The target is a PII-uridylyltransferase/glutamine-synthetase adenylyltransferase domain-containing protein from an Actinomycetes bacterium.

Target sequence: MRERIERERVKPPEAAKFHFKLGIGSLADVQFAVELSLMRHGSARPEIRSRRTLEAIDRLAAAKLMTGSAARDLGEAFVFCTDVKNALEMDRRVHADAVPPAHDDQTALARRLGYEEYPRQSFIDDYLRVTRRARRAMERVFSEETAPA

Starting nanobody, numbered sequentially along the chain: QVQLQESGGGLVQPGGSLRLSCAASGFTIIIQVMGWFRQAPGKEREFVAASRLSSGSTNYADSVKGRFTISTDNAKNTVYLQMNSLNSGDTAVYYCAAGTGRYYASPRQERYDYWGQGTQVTVSS

Computed backbone of the complex, before any changes:
Amino acid sequence: MRERIERERVKPPEAAKFHFKLGIGSLADVQFAVELSLMRHGSARPEIRSRRTLEAIDRLAAAKLMTGSAARDLGEAFVFCTDVKNALEMDRRVHADAVPPAHDDQTALARRLGYEEYPRQSFIDDYLRVTRRARRAMERVFSEETAPA
Amino acid sequence: QVQLQESGGGLVQPGGSLRLSCAASGFTIIIQVMGWFRQAPGKEREFVAASRLSSGSTNYADSVKGRFTISTDNAKNTVYLQMNSLNSGDTAVYYCAAGTGRYYASPRQERYDYWGQGTQVTVSS
């Protein structure tokens, strides 16, 4: 399942880096982890059900169905990737699924997101850290929800 | 959805020290930055210090650099302000603030979405 999701994702070779919708540790990974947990536990624990991703994560953690660390890493990735998407859509970019490849565009995006010192590098460093942690959290959730009883 | 609770304020002599704490509760998963502002009577609220929770990077107002230190305990969603070498100009109500976007430690009040009730710090001889 996880590998099928990765095979279906577009990985731009050089023009666009960091696909925040479908890439590793992106919105798709967060949604997958949340939807898997809700599917597994939602009948027995209806209090975790929500159509809002961050609310579902919060409820899963409160119910002890998701570790606090996984919830924080997935939640941070959801907020971060959503902020990136919204900042690009404010500029009315047609294909707001990935970080633009040009360094000047990345600098402008980073400044819009509020990065001040070394804005492009600080943004890229945060992007890599956030998405790496979210992928690991999704993998832990997948392992835990599919482990033999 | 997020509640911030300050503690640690009080009366202190010039040259003394205090440590403020601010604990976040509720829907804290969305918090990216926490910081401190202060307001003296008859003055506008001013920036003191802030820290990004994810990286730990910090920003300080010039008037407190070298005397105040902001730190965080990510496991407890708590931010601290260690205030040393206090003087009468530091007398104010200190407010904890938290922001959900803009991954930086901004000095601008409008970048913070949640605010505490404030804790009084009084420096008097």

All structures here are computed, as is every verdict on whether binding grows, weakens or holds steady; nothing is measured.

Problem: The nanobody's L53, in CDR2, only grazes target R72. What does L53K do?

Solution: Predicted affinity is lower, and the variant cannot be placed reliably on the target. A positive lysine near an arginine may be repelled. The starting sequence remains the working design.

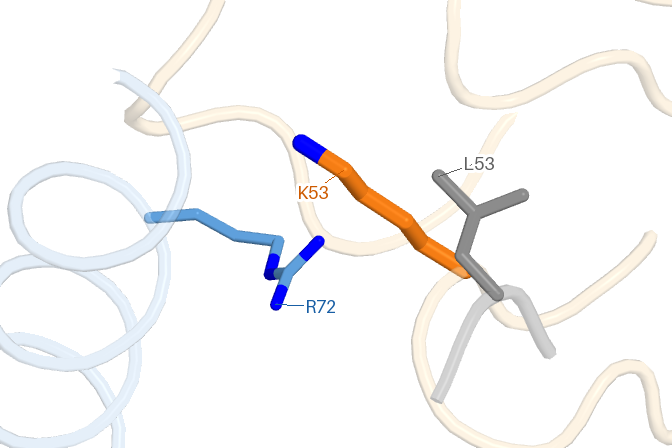
L53K near target R72, with the old side chain gray, the new one orange and target residues blue. Each close-up shows one of several predicted models, with close polar atoms joined by dashes; the text goes by what most predictions agree on, which may be fewer bonds.

Problem: In CDR1, F27 rests against target L54, E55 and D58, and I29 against I57, A71 and G75. How does F27L/I29V fare?

Solution: It has lower predicted affinity and an uncertain binding mode, so it is dropped. Both replacements are hydrophobic but smaller, and may cover this helical surface less fully.

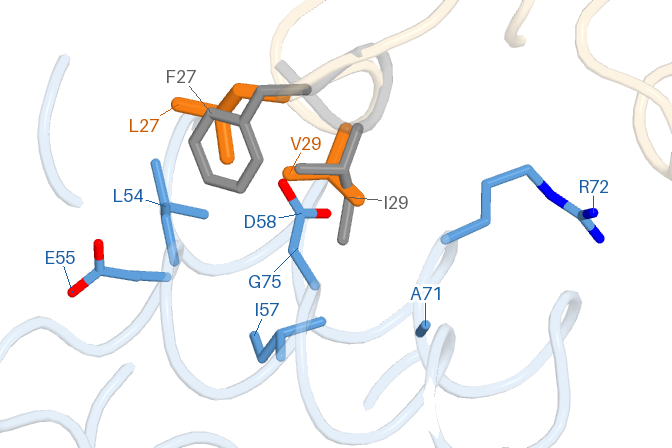
F27L/I29V with target L54, E55, I57, D58, A71 and G75.

Problem: G26 in CDR1 has no stable contact, while S54 in CDR2 hydrogen-bonds to target R129. What follows from G26D/S54R?

Solution: Predicted affinity is lower, with no dependable model of the complex, and neither substitution is kept. R54 would put a positive charge where serine partners an arginine, though D26 could also contribute.

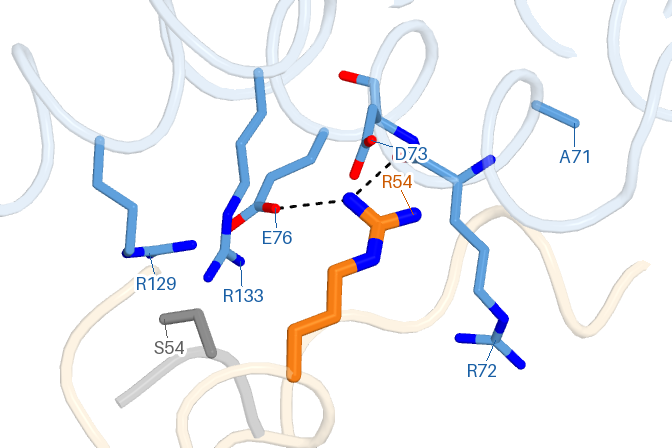
S54R with target R72, E76, R129 and R133.

Problem: Q32 in CDR1 lies against target V79. In CDR3, Y103 contacts target F80 and hydrogen-bonds to its backbone, and Y104 meets G114 and E116. What about Q32L/Y103P/Y104A?

Solution: Predicted affinity is higher, and this becomes the working design. L32 retains V79, P103 touches F80, L113 and Y115, and A104 meets G114 and Y115. Binder R52 also settles against target D126. Leucine plausibly suits the nonpolar valine, and compact residues may let CDR3 nestle against the target loop, but no substitution can be credited alone.

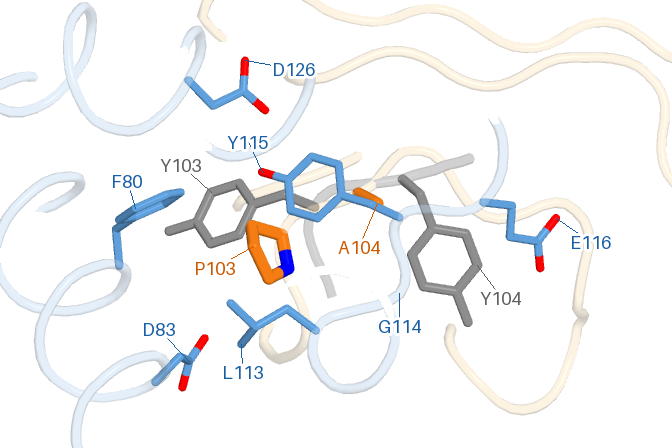
Y103P/Y104A with target F80, L113, G114, Y115 and E116.

Problem: I29 now contacts target L54, I57 and G75, S55 in CDR2 brushes R129 and R133, and A104 sits against G114 and Y115. How does I29F/S55A/A104P compare?

Solution: The variant is discarded with much lower predicted affinity and no trustworthy placement. Phenylalanine might crowd the site of I29, or a second consecutive proline might distort CDR3.

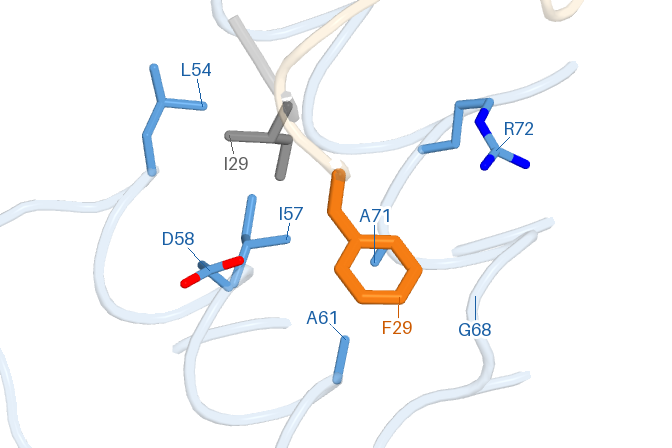
I29F with target L54, I57, D58 and A71.

Problem: I31 in CDR1 lightly touches target R72, G101 in CDR3 skims D83, and A104 adjoins G114 and Y115. What is the effect of I31L/G101E/A104Q?

Solution: Predicted affinity is far lower, the docking is unresolved, and the working design stands. E101 could be repelled by D83, and glutamine may need more room than alanine leaves.

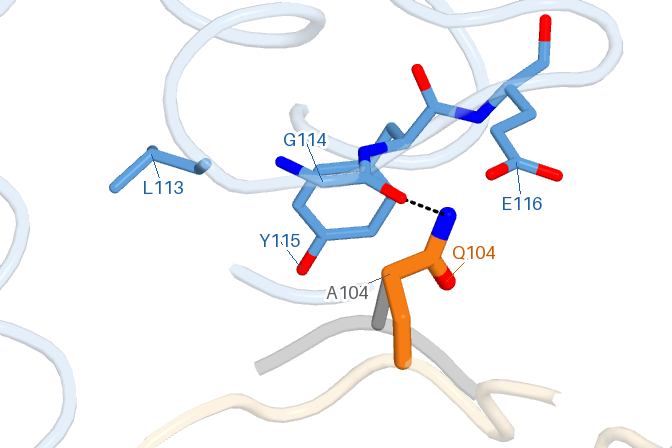
A104Q beside target L113, G114, Y115 and E116.

Problem: I29 lies against target L54, I57 and G75, and P103 against F80, L113 and Y115. R108 in CDR3 forms a salt bridge with target E116. Where does I29T/P103F/R108G lead?

Solution: It leads to much lower predicted affinity, without a credible bound structure, and is set aside. It removes a charge pair, frees a backbone that proline constrains and makes a hydrophobic contact more polar; any of these could matter.

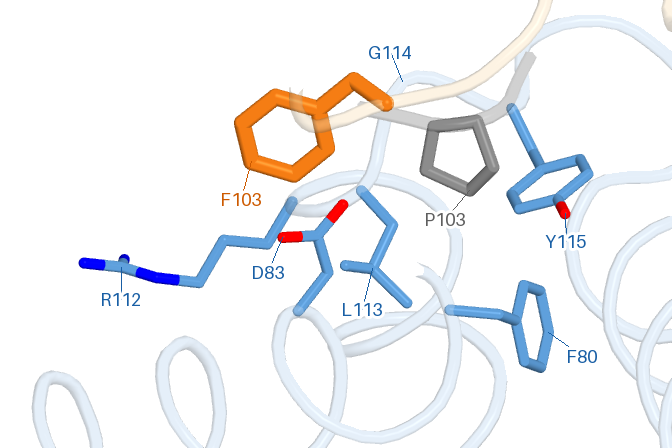
P103F with target F80, L113 and Y115.

Problem: The binder's R111, in CDR3, makes only glancing contact with target G114, and I29 has the same hydrophobic neighbors as before. What happens with I29T/R111N?

Solution: Again predicted affinity is far lower and the placement uncertain, so nothing carries forward. Threonine is the shared suspect, since its hydroxyl suits target L54 and I57 poorly, but neither variant isolates it.

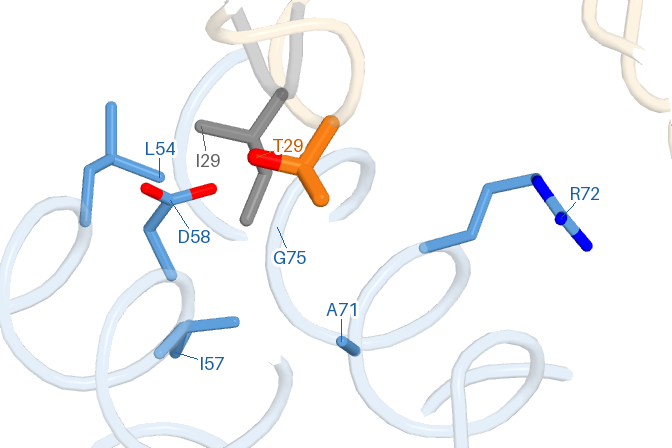
I29T with target L54, I57, A71 and G75.

Problem: In CDR2, R52 forms salt bridges with target E76 and D126, while N59 has no lasting contact. What does R52S/N59L bring?

Solution: Predicted affinity is much higher, making this the working design. Neither new residue holds a steady contact, but others rearrange: I29 gains target D58, L32 gains E76, and binder R102 pairs with D83. P103 leaves L113 and Y115, and A104 leaves G114. Removing the long arginine may let the nanobody seat better, although L59 arrives with it.

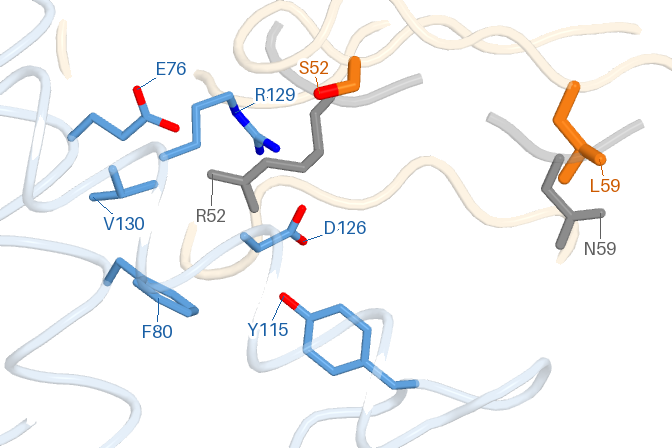
R52S/N59L with target E76, D126 and R129.

Problem: R102 in CDR3 has that salt bridge to target D83, and also leans on L113 and hydrogen-bonds to its backbone. Does R102K change anything?

Solution: Predicted affinity is essentially unchanged, and the working design keeps arginine. K102 lies along target F80, L113, G114 and Y115 without either polar bond, and I29 loses D58. Those bonds appear dispensable, or else the new packing offsets them.

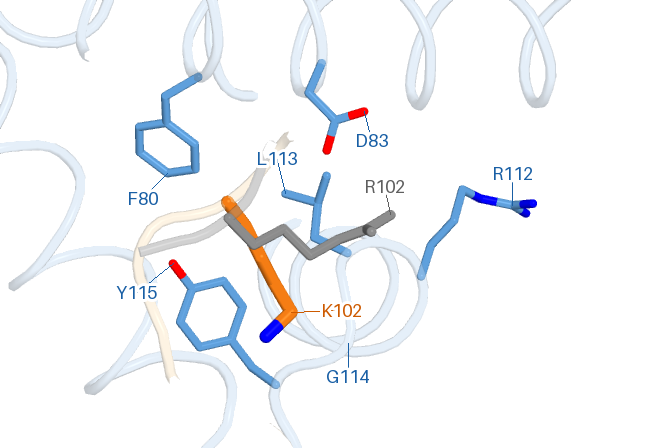
R102K with target F80, D83, L113, G114 and Y115.

Problem: R102 engages target D83 and L113, while P103 now rests against F80 and D126. What results from R102I/P103A?

Solution: Much lower predicted affinity rules it out. I102 contacts target L113 and G114, but A103 only skims E76, Y115, D126 and R129. Losing the proline ring's fit against F80 is a plausible cause, though branched isoleucine may also hamper the loop.

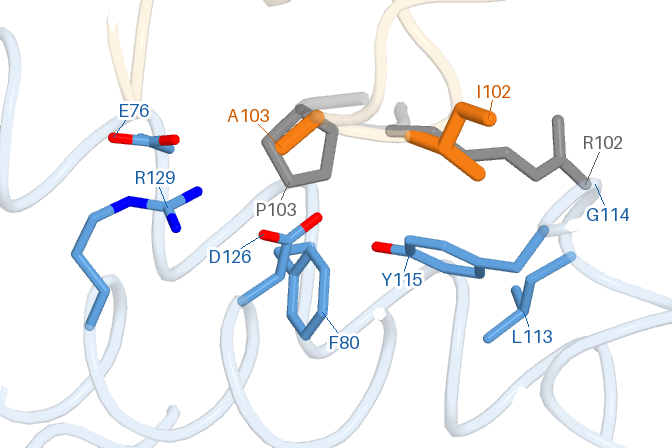
R102I/P103A with target F80, L113, G114, Y115 and D126.

Problem: What if R102G alone removes the side chain that reaches target D83 and L113?

Solution: Predicted affinity is higher, and G102 joins the working design. It makes only faint contact with target V79, F80 and D83. I29 gains A71, and binder A104 and S106 reach G114, while a backbone hydrogen bond between S54 and target R133 disappears. Glycine's small size and flexibility may help its neighbors fit.

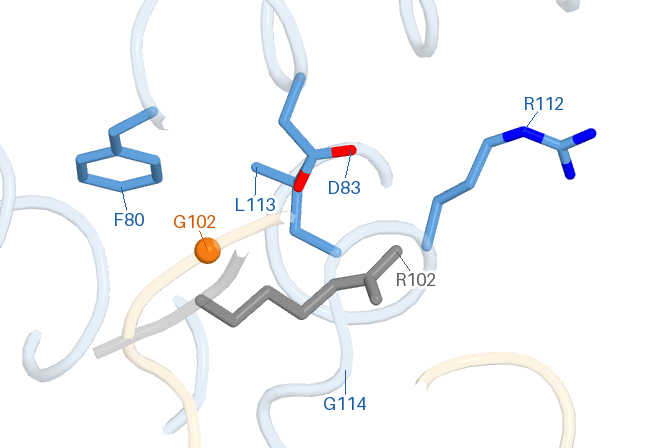
R102G with target F80, D83, L113 and G114.

Problem: G102 hovers by target V79, F80 and D83, and R108 now hydrogen-bonds to the backbone of target R111 and R112. How does G102E/R108P perform?

Solution: With far lower predicted affinity and no reliable complex, it is not retained. Glutamate would bring negative charge near D83, and proline cannot donate arginine's hydrogen bonds; either might be responsible.

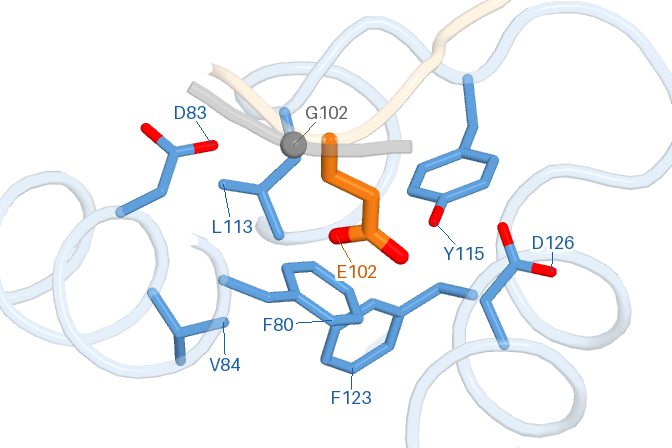
G102E near target F80, D83 and L113, with the variant laid onto the earlier design's pose.

Problem: S52 has no steady partner on the target. What does restoring arginine with S52R do?

Solution: Predicted affinity is much lower, so serine stays. R52 regains salt bridges to target E76 and D126 but sits near the like-charged R129, and the nanobody shifts. I29 gains G75 and P103 regains L113 and Y115, while L32 loses E76, P103 loses D126 and S106 loses G114. Arginine's bulk and repulsion seem to outweigh its charge pairs. This single substitution also suggests that R52S drove the earlier gain.

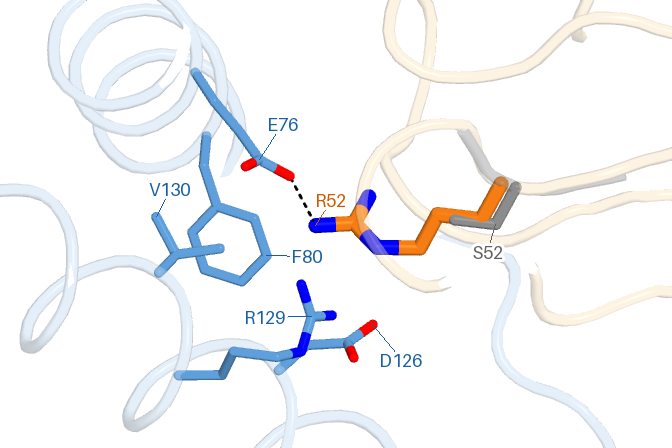
S52R with target E76, D126 and R129.

Problem: L32 contacts target E76 and V79, while G101 and G102 only brush V79, F80 and D83. What comes of L32G/G101L/G102P?

Solution: Predicted affinity is lower, and the variant is left behind. G32 has no stable contact, L101 covers target V79, F80 and D83, and P102 meets G114 and Y115. Binder R111 bonds to target G114 and E116, and S54 to R133, but I29 loses A71, and A104 and S106 lose G114. The new contacts apparently do not repay the loss of L32 or of glycine's flexibility.

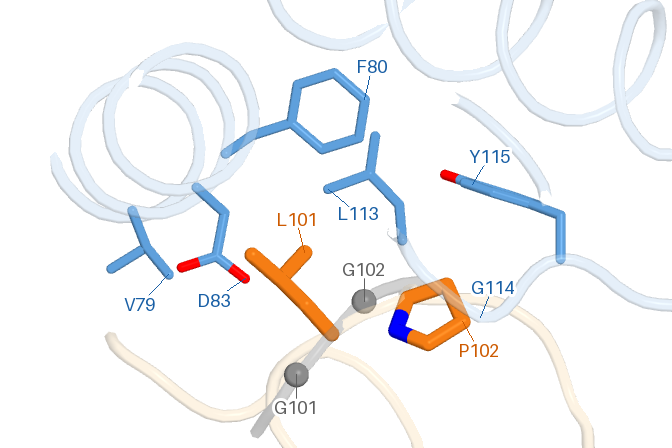
G101L/G102P with target V79, F80, D83, G114 and Y115, the old binder laid onto the new pose.

Problem: F27 lies against target L54 and D58, I29 against I57 and A71, and S55 just reaches D126 and R129. How does F27R/I29T/S55R turn out?

Solution: It has far lower predicted affinity and no convincing placement, so it is dropped. Two hydrophobic contacts become charged or polar, and R55 might be repelled by target R129; their separate effects are unknown.

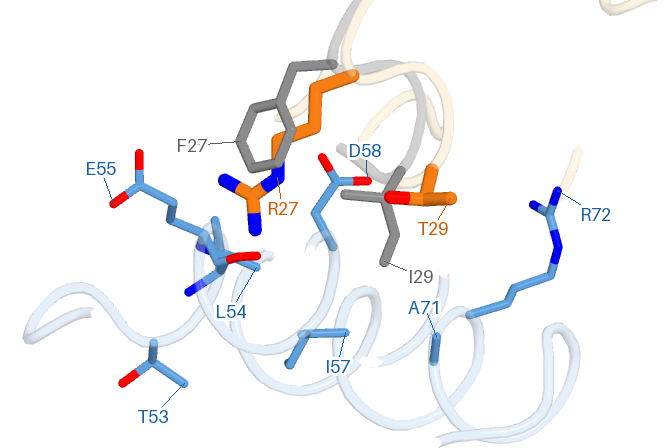
F27R/I29T with target L54, I57, D58 and A71, the variant laid onto the earlier design's pose.

The best design overall carries Q32L/R52S/N59L/R102G/Y103P/Y104A. Its predicted affinity is much higher than the starting nanobody's, and its interface is modelled with confidence.

Final sequence: QVQLQESGGGLVQPGGSLRLSCAASGFTIIILVMGWFRQAPGKEREFVAASSLSSGSTLYADSVKGRFTISTDNAKNTVYLQMNSLNSGDTAVYYCAAGTGGPAASPRQERYDYWGQGTQVTVSS

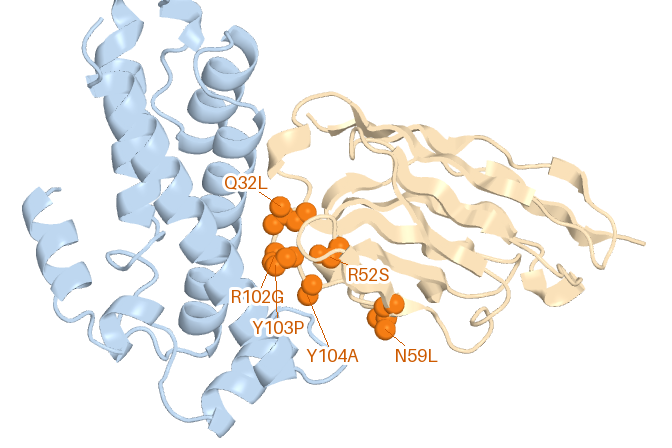
The final complex, with the target pale blue, the binder pale orange and side chains that differ from the start as orange spheres.

The predictions favor a hydrophobic CDR1 against the target's helices: F27 and I30 at L54, I29 at I57 and A71, and L32 at E76 and V79. In CDR2 they favor small polar residues, with S52 leaving room and S54 hydrogen-bonding to target E76 and R129.

In CDR3 they favor a compact stretch: flexible G102, P103 against target F80 and D126, and A104 against G114 and Y115, with S106 and P107 continuing along target G114 and E116. Two binder arginines supply polar contacts. R108 bonds to the backbone of target R111 and R112, while the binder's own R111 pairs with D83 and bonds to the backbone of L113.

The clearest things to avoid, according to the predictions, are arginine at binder position 52, despite its salt bridges, and lysine at 53. Evidence from combined substitutions also argues, less firmly, against shrinking F27 or I29 or making them polar, replacing P103, enlarging A104, and placing acidic side chains near target D83.